A minibinder against a RelE/StbE family toxin

The starting design was a 74-residue minibinder that sat with its first and fourth helices against the target, a RelE/StbE family addiction module toxin from Bacillota.

Target: MDNQINYAPKAREDLLKIKSYIEEETGDIELAKKTVLDIVTTNDSLSAFPEMGQRLLINMGSKIEYRYLLCHNYLSFYRYLDQTIYIDRILNSRRDYLKILLDEVH

Starting design: NPPKKNIDKELVHFFLGKLPPEAVDEIIELLEDGEEDEAIRATRKAAERAGKSPKQIKTIMSKIYVAIALNKGQ

Predicted structure:
């Protein structure tokens, strides 16, 4: 199966913020880069396995099933529609991501 | 002449790893010159010449946008 993968503008911004945060906290540019590249590599698997992510078990008020993949301390939240993986946000697992996602749906 | 932009070539090669390296080098040169629209068009053309499917091309196009976004923090 070969599903197309689309990173939403906010997900692209999330990746930049993750990279910048790690650079600032560690001073290690290569670690920051590797972390972001690992996230993207993990998400590449969705092209063949669009339902491999864990289901988000909270009522989002939508008929569209949200899922996520974990890579390091980051969750990539995605939807699967019409042979397309929409990666909407990439958020630290310790944030209140349910509130963030619910605010964007509504 | 405007100054060249600082582009992390490793990031671009990683995201465009499905394209021939010489095509990626040309795309990097366009990004360094500030020609984002031309770099985006060159990416699509290179993917078409490499025989990528329409779905593969859309994924590659999403990846050049990620690479551009990550380089704006340089």
């Amino acid at each position: 199966m070969d599903n197309q993968i689309n990173y939403a503008p906010k997900a692209r911004e999330d990746l930049l913020k993750i990279k910048s945060y790690i650079e600032e906290e560690t001073g290690d540019i290569e670690l920051a880069k590797k972390t972001v590249l690992d996230i993207v590599t993990t998400n590449d698997s969705l092209s063949a396995f669009p339902e491999m992510g864990q289901r988000l078990l909270i009522n989002m008020g939508s008929k569209i099933e949200y899922r996520y993949l974990l890579c390091h301390n980051y969750l990539s939240f995605y939807r699967y529609l019409d042979q397309t993986i929409y990666i909407d946000r990439i958020l630290n697992s310790r944030r209140d991501y349910l509130k963030i996602l619910l605010d964007e749906v509504h | 002449n405007p100054p060249k932009k600082n582009i992390d070539k490793e990031l671009v090669h990683f995201f465009l790893g499905k394209l021939p390296p010489e095509a990626v080098d040309e795309i990097i040169e366009l990004l360094e010159d500030g020609e984002e629209d031309e770099a985006i068009r060159a990416t699509r053309k290179a993917a078409e010449r490499a025989g990528k499917s329409p779905k593969q091309i859309k994924t590659i196009m999403s990846k050049i946008y990620v690479a551009i976004a990550l380089n704006k923090g340089q």

Helix 4 ran along the target's Q4 to Y7 strand and reached the helical residues R12, L15 and L16, while helix 1 met target K33, L37 and V40. All structures and binding effects here were computed, not measured in a laboratory.

Round 1. Substituting Q to K at position 56 and T to I at position 59 was predicted to reduce affinity sharply. Binder Q56 had grazed target D2, and T59 had hydrogen-bonded to the backbone of target I5. Isoleucine lacks the necessary hydroxyl, a plausible cause, but the variant could not be placed reliably.

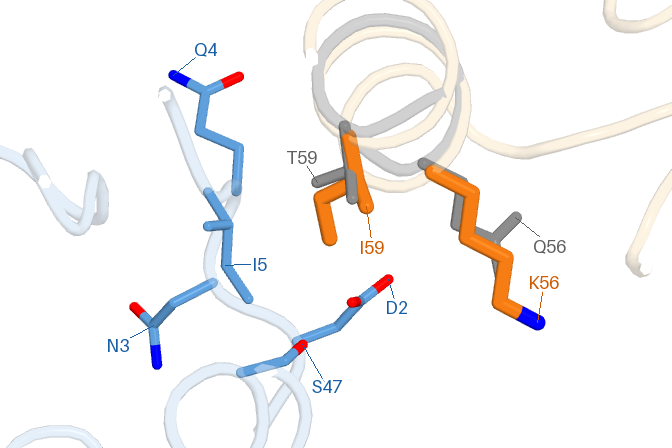
T to I at position 59 and Q to K at position 56, overlaid on the earlier pose near target D2 and I5, with old side chains gray, new ones orange and target residues blue. In every panel, a dashed line is a polar contact in that particular model; the text goes by what most predictions agree on, which may be fewer bonds.

Round 2. With Q to K at position 56 and Y to K at position 65, predicted engagement was enhanced, and this became the running best. Binder K56 turned a glancing contact with target D2 into a salt bridge, while K65 lay against target R12 as the tyrosine had. Either substitution could have supplied the gain.

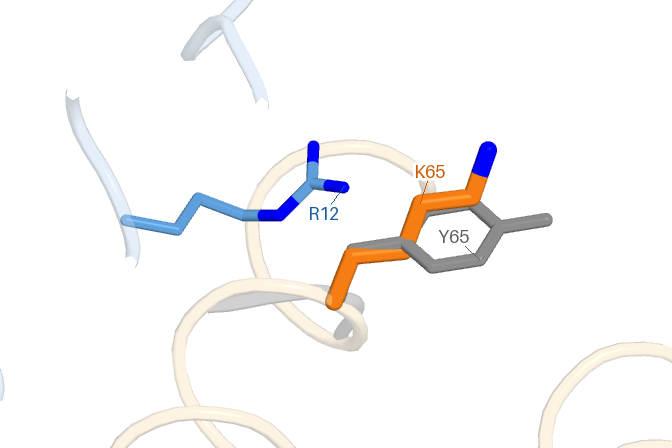
Y to K at position 65, beside target R12.

Round 3. The sequence containing A to G at position 69 and L to M at position 70 was modelled to bind far more loosely. Glycine gave up alanine's contact with target R12 and may have destabilized helix 4. Methionine kept target L15 and L16 and added K19 and V36, so wider contact did not rescue the pair.

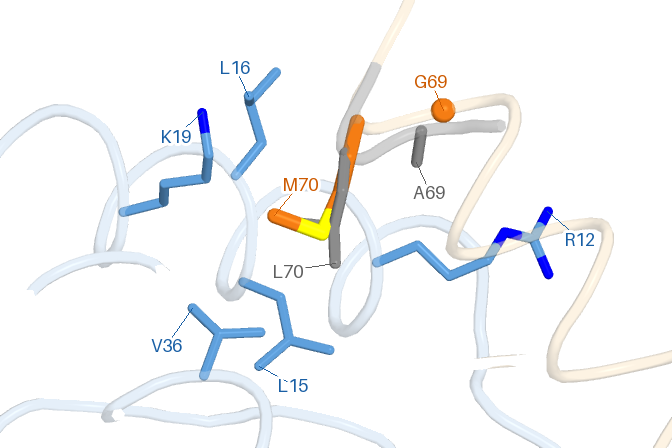
A to G at position 69 and L to M at position 70, among target R12, L15, L16 and V36.

Round 4. After K to Q at position 55, the binder was expected to bind about equally well. Lysine's hydrogen bonds to target Q83 and the D2 backbone gave way to simple contact with D2, suggesting that they contributed little.

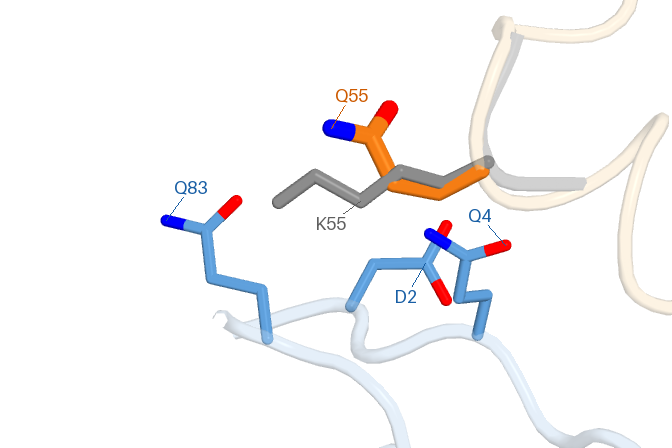
K to Q at position 55, near target D2, Q4 and Q83.

Round 5. The binder with D to I at position 8 and E to P at position 10 fell far below the running best in predicted binding. Both acids had formed salt bridges with target K33. In the new, different pose, I8 had no stable partner and P10 touched target L37. Lost charge pairing or proline's strain on helix 1 could be responsible.

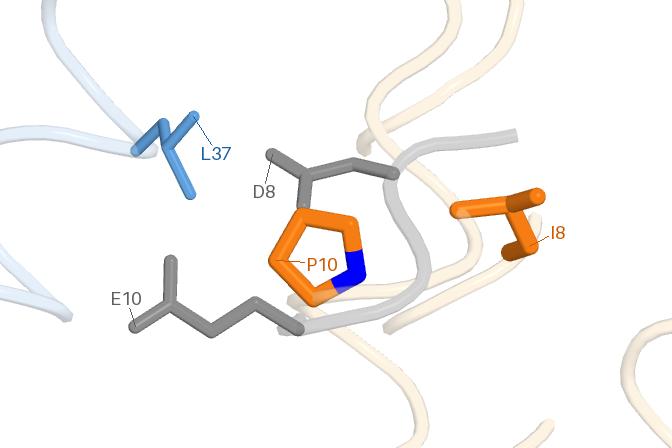
D to I at position 8 and E to P at position 10, with target L37 and the old binder overlaid on the new pose.

Round 6. E to K at position 10 was computed to be an affinity-reducing substitution. The glutamate had paired with target K33 despite lying near target E30, whereas lysine held neither. The salt bridge apparently outweighed the nearby repulsion.

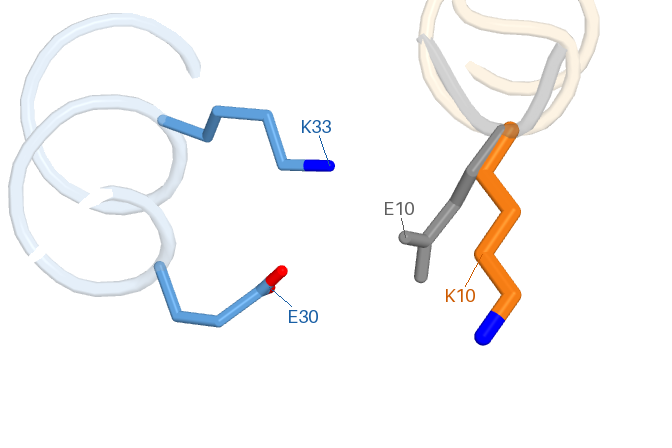
E to K at position 10, with target E30 and K33.

Round 7. When the binder took on T to L at position 59 and A to W at position 69, predicted engagement was severely impaired. The pose shifted, with L59 meeting target T41 and D44 instead of the I5 backbone, and W69 touching target Y7 as well as R12. The lost hydrogen bond or the added bulk may have displaced helix 4.

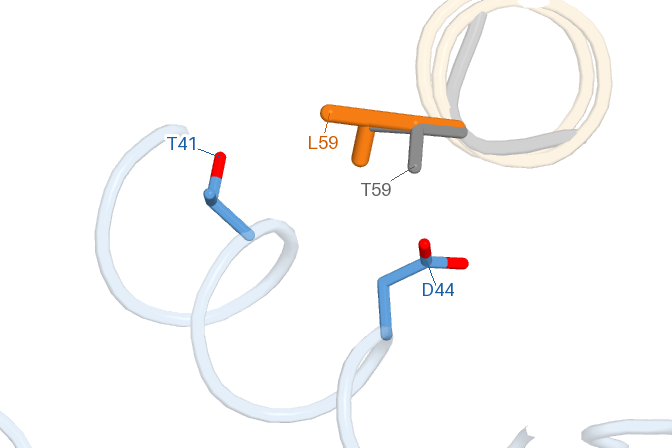
T to L at position 59, near target T41 and D44, with the old binder overlaid on the new pose.

Round 8. The sequence carrying E to L at position 10 and V to A at position 66 was predicted to bind much more loosely. No dependable pose emerged. The pair removed an acid facing target K33 and shortened the side chain against target Y7 and R12, and either loss could have mattered.

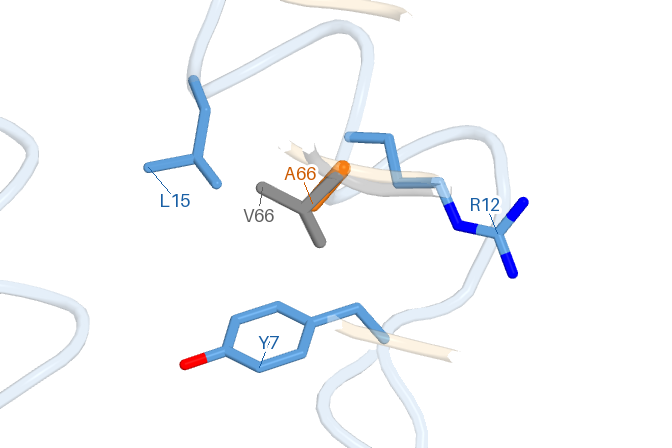
V to A at position 66, with target Y7, R12 and L15.

Round 9. With K to L at both positions 55 and 56, the binder was expected to bind about as well. L55 rested on target Q4 and L56 made no lasting contact. The lysines' polar links to target D2 and Q83 thus looked dispensable, including the salt bridge gained in round 2.

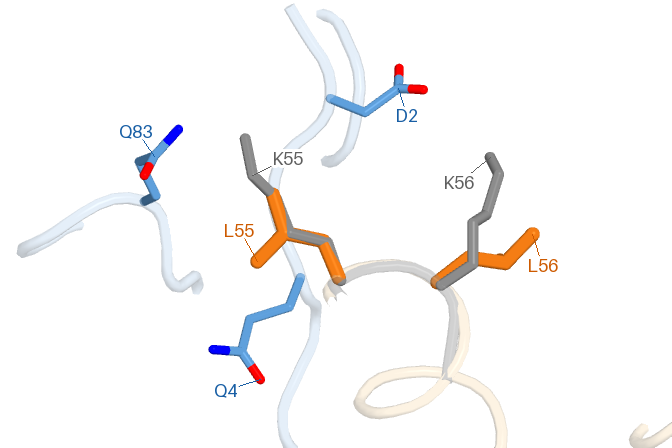
K to L at positions 55 and 56, near target D2, Q4 and Q83.

Round 10. The binder with F to Y at position 14 and K to L at position 58 roughly matched the running best in predicted affinity. The new side chains kept the old partners, target L37 and Q4 respectively, which probably explains the tolerance.

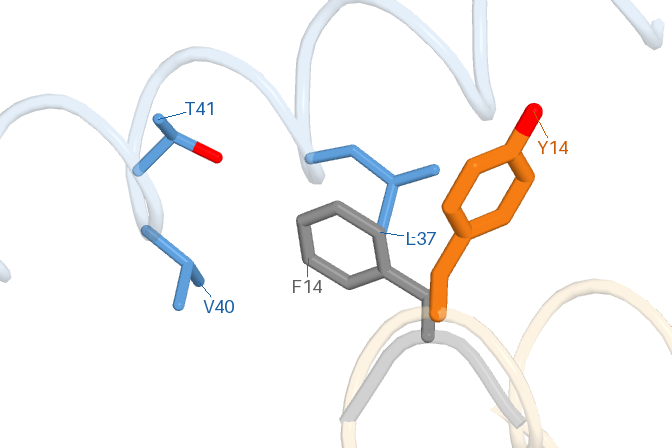
F to Y at position 14, beside target L37, V40 and T41.

Round 11. E to W at position 10 lowered the predicted affinity. Tryptophan lay against target K33 and L37, but this packing apparently could not replace glutamate's salt bridge to K33, in line with round 6.

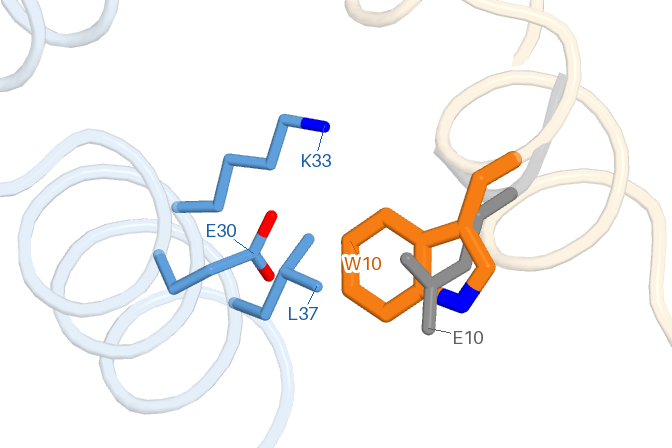
E to W at position 10, with target E30, K33 and L37.

Round 12. With F to L at position 15, modelled engagement was enhanced, and the variant became the running best. Leucine touched target L37 and V40 just as phenylalanine had. Elsewhere, binder D8 and L70 gained packing against target K33 and V36 respectively, while K56 lost its salt bridge. The smaller side chain may have seated better, though the contacts do not settle this.

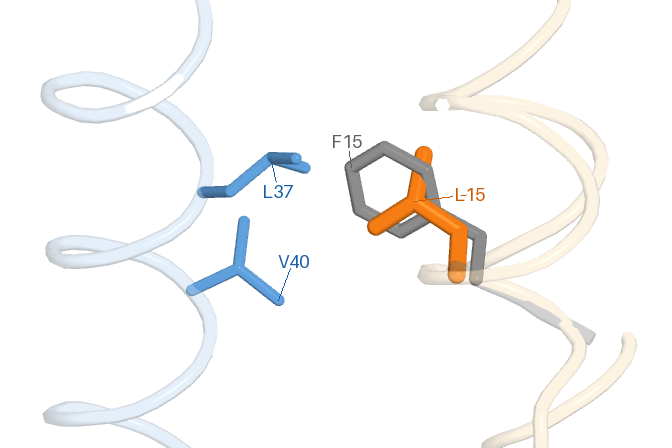
F to L at position 15, against target L37 and V40.

Round 13. The sequence containing L to V at position 70 was computed to bind more loosely. Leucine had spanned target L15, L16 and V36, but valine reached only L15, and was probably too short for this hydrophobic patch.

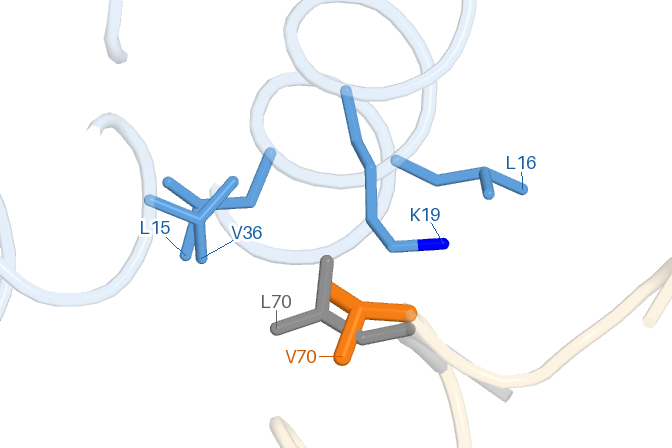
L to V at position 70, with target L15, L16, K19 and V36.

Round 14. Given A to D at position 69, the binder was predicted to bind about equally well. Aspartate kept alanine's contact with target R12 and added a salt bridge to it. The cost of desolvating the charges may have cancelled the benefit.

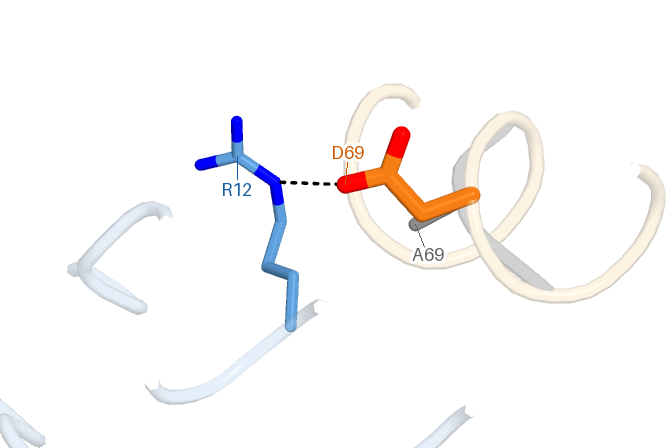
A to D at position 69, beside target R12.

Round 15. The binder with K to E at position 63 and V to Y at position 66 badly underperformed the running best in the prediction. It had no trustworthy placement. Glutamate put a like charge where lysine had paired with target D44, and tyrosine may have crowded valine's site on target Y7 and R12.

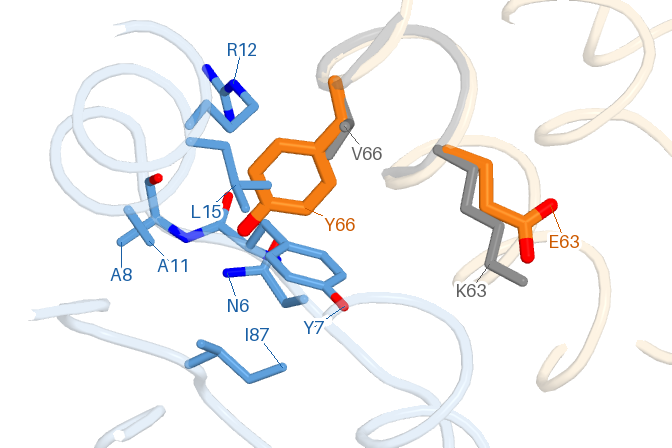
K to E at position 63 and V to Y at position 66, overlaid on the earlier pose with target Y7, R12 and L15.

Round 16. L to P at position 30 with S to N at position 62 was predicted to be roughly affinity-neutral. Position 30, in helix 2, had no persistent target contact before or after. Asparagine added packing against target N6 and Y7 and preserved serine's hydrogen bond to the Y7 backbone, perhaps the part that mattered.

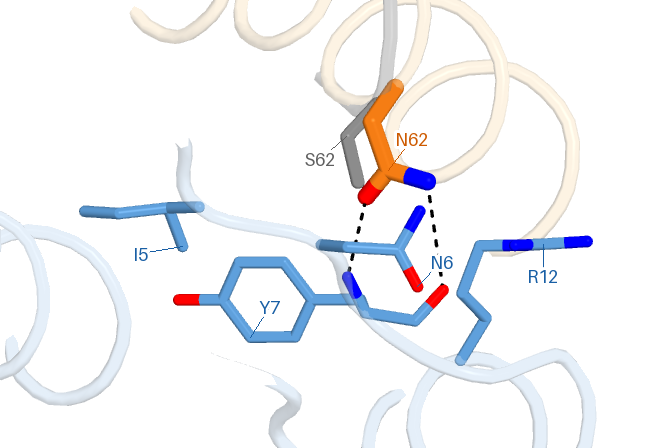
S to N at position 62, near target N6 and Y7.

Round 17. When the binder took on K to L at position 58 and K to E at position 63, expected engagement was greatly impaired. The pose changed: position 58 left target Q4, and position 63 traded target D44 for K33 and L37. Since L58 had been tolerated in round 10, the charge reversal was the likelier cause.

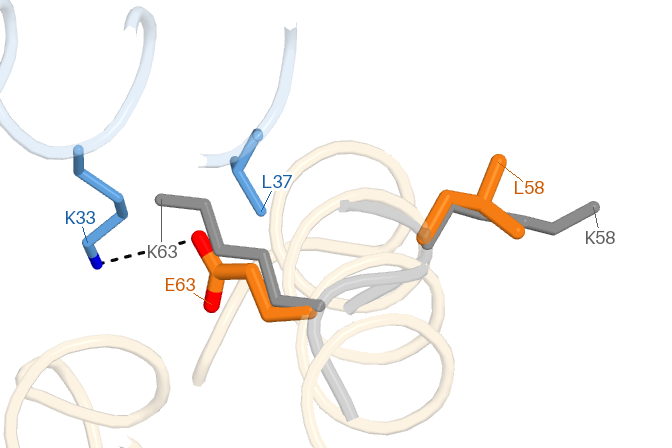
K to L at position 58 and K to E at position 63, with target K33 and L37 and the old binder overlaid on the new pose.

Round 18. The sequence with T to A at position 59 was modelled to bind far more loosely. Alanine touched target Q4 but lost the hydrogen bond to the I5 backbone. This lone substitution, read with rounds 1 and 7, pointed to threonine's hydroxyl as an anchor.

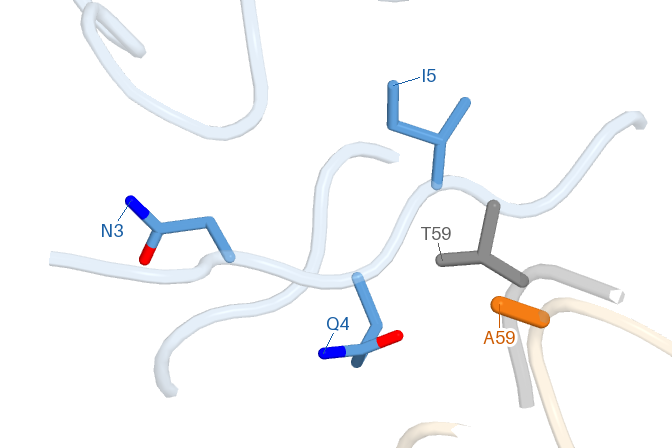
T to A at position 59, beside target N3, Q4 and I5.

The best design overall came from round 12 and ranked far above the start, with a confidently predicted interface. It carried F to L at position 15, Q to K at position 56 and Y to K at position 65.

Final design: NPPKKNIDKELVHFLLGKLPPEAVDEIIELLEDGEEDEAIRATRKAAERAGKSPKKIKTIMSKIKVAIALNKGQ

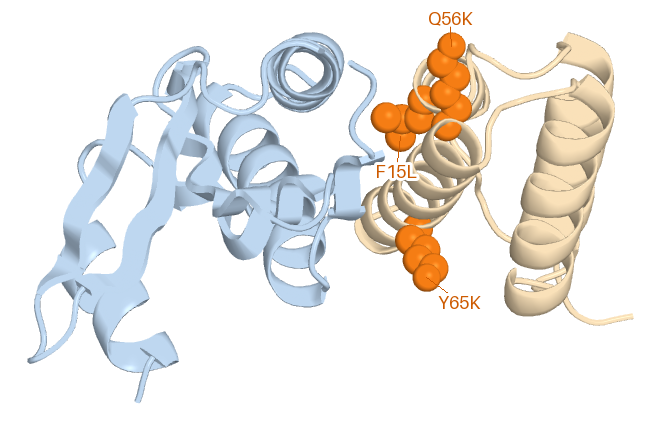
The final complex, with the target pale blue, the binder pale orange and side chains that differ from the start as orange spheres.

Against this target, the predictions favored threonine at binder position 59 to bond with the target's I5 backbone, an acid at 10 for target K33, and leucines at 15 and 70 for the hydrophobic patches around target L37 and L16. Paired substitutions suggested, less firmly, keeping lysine at 63 opposite target D44, valine at 66 against target Y7, and aspartate at 8. Binder positions 55, 56 and 58 were permissive, 14 accepted tyrosine and 62 asparagine, and an extra salt bridge at 69 brought no clear gain. The predictions argued against nonpolar residues at 59, charge reversal at 10 or 63 and a shorter side chain at 70, and more tentatively against glycine or proline in the contacting helices.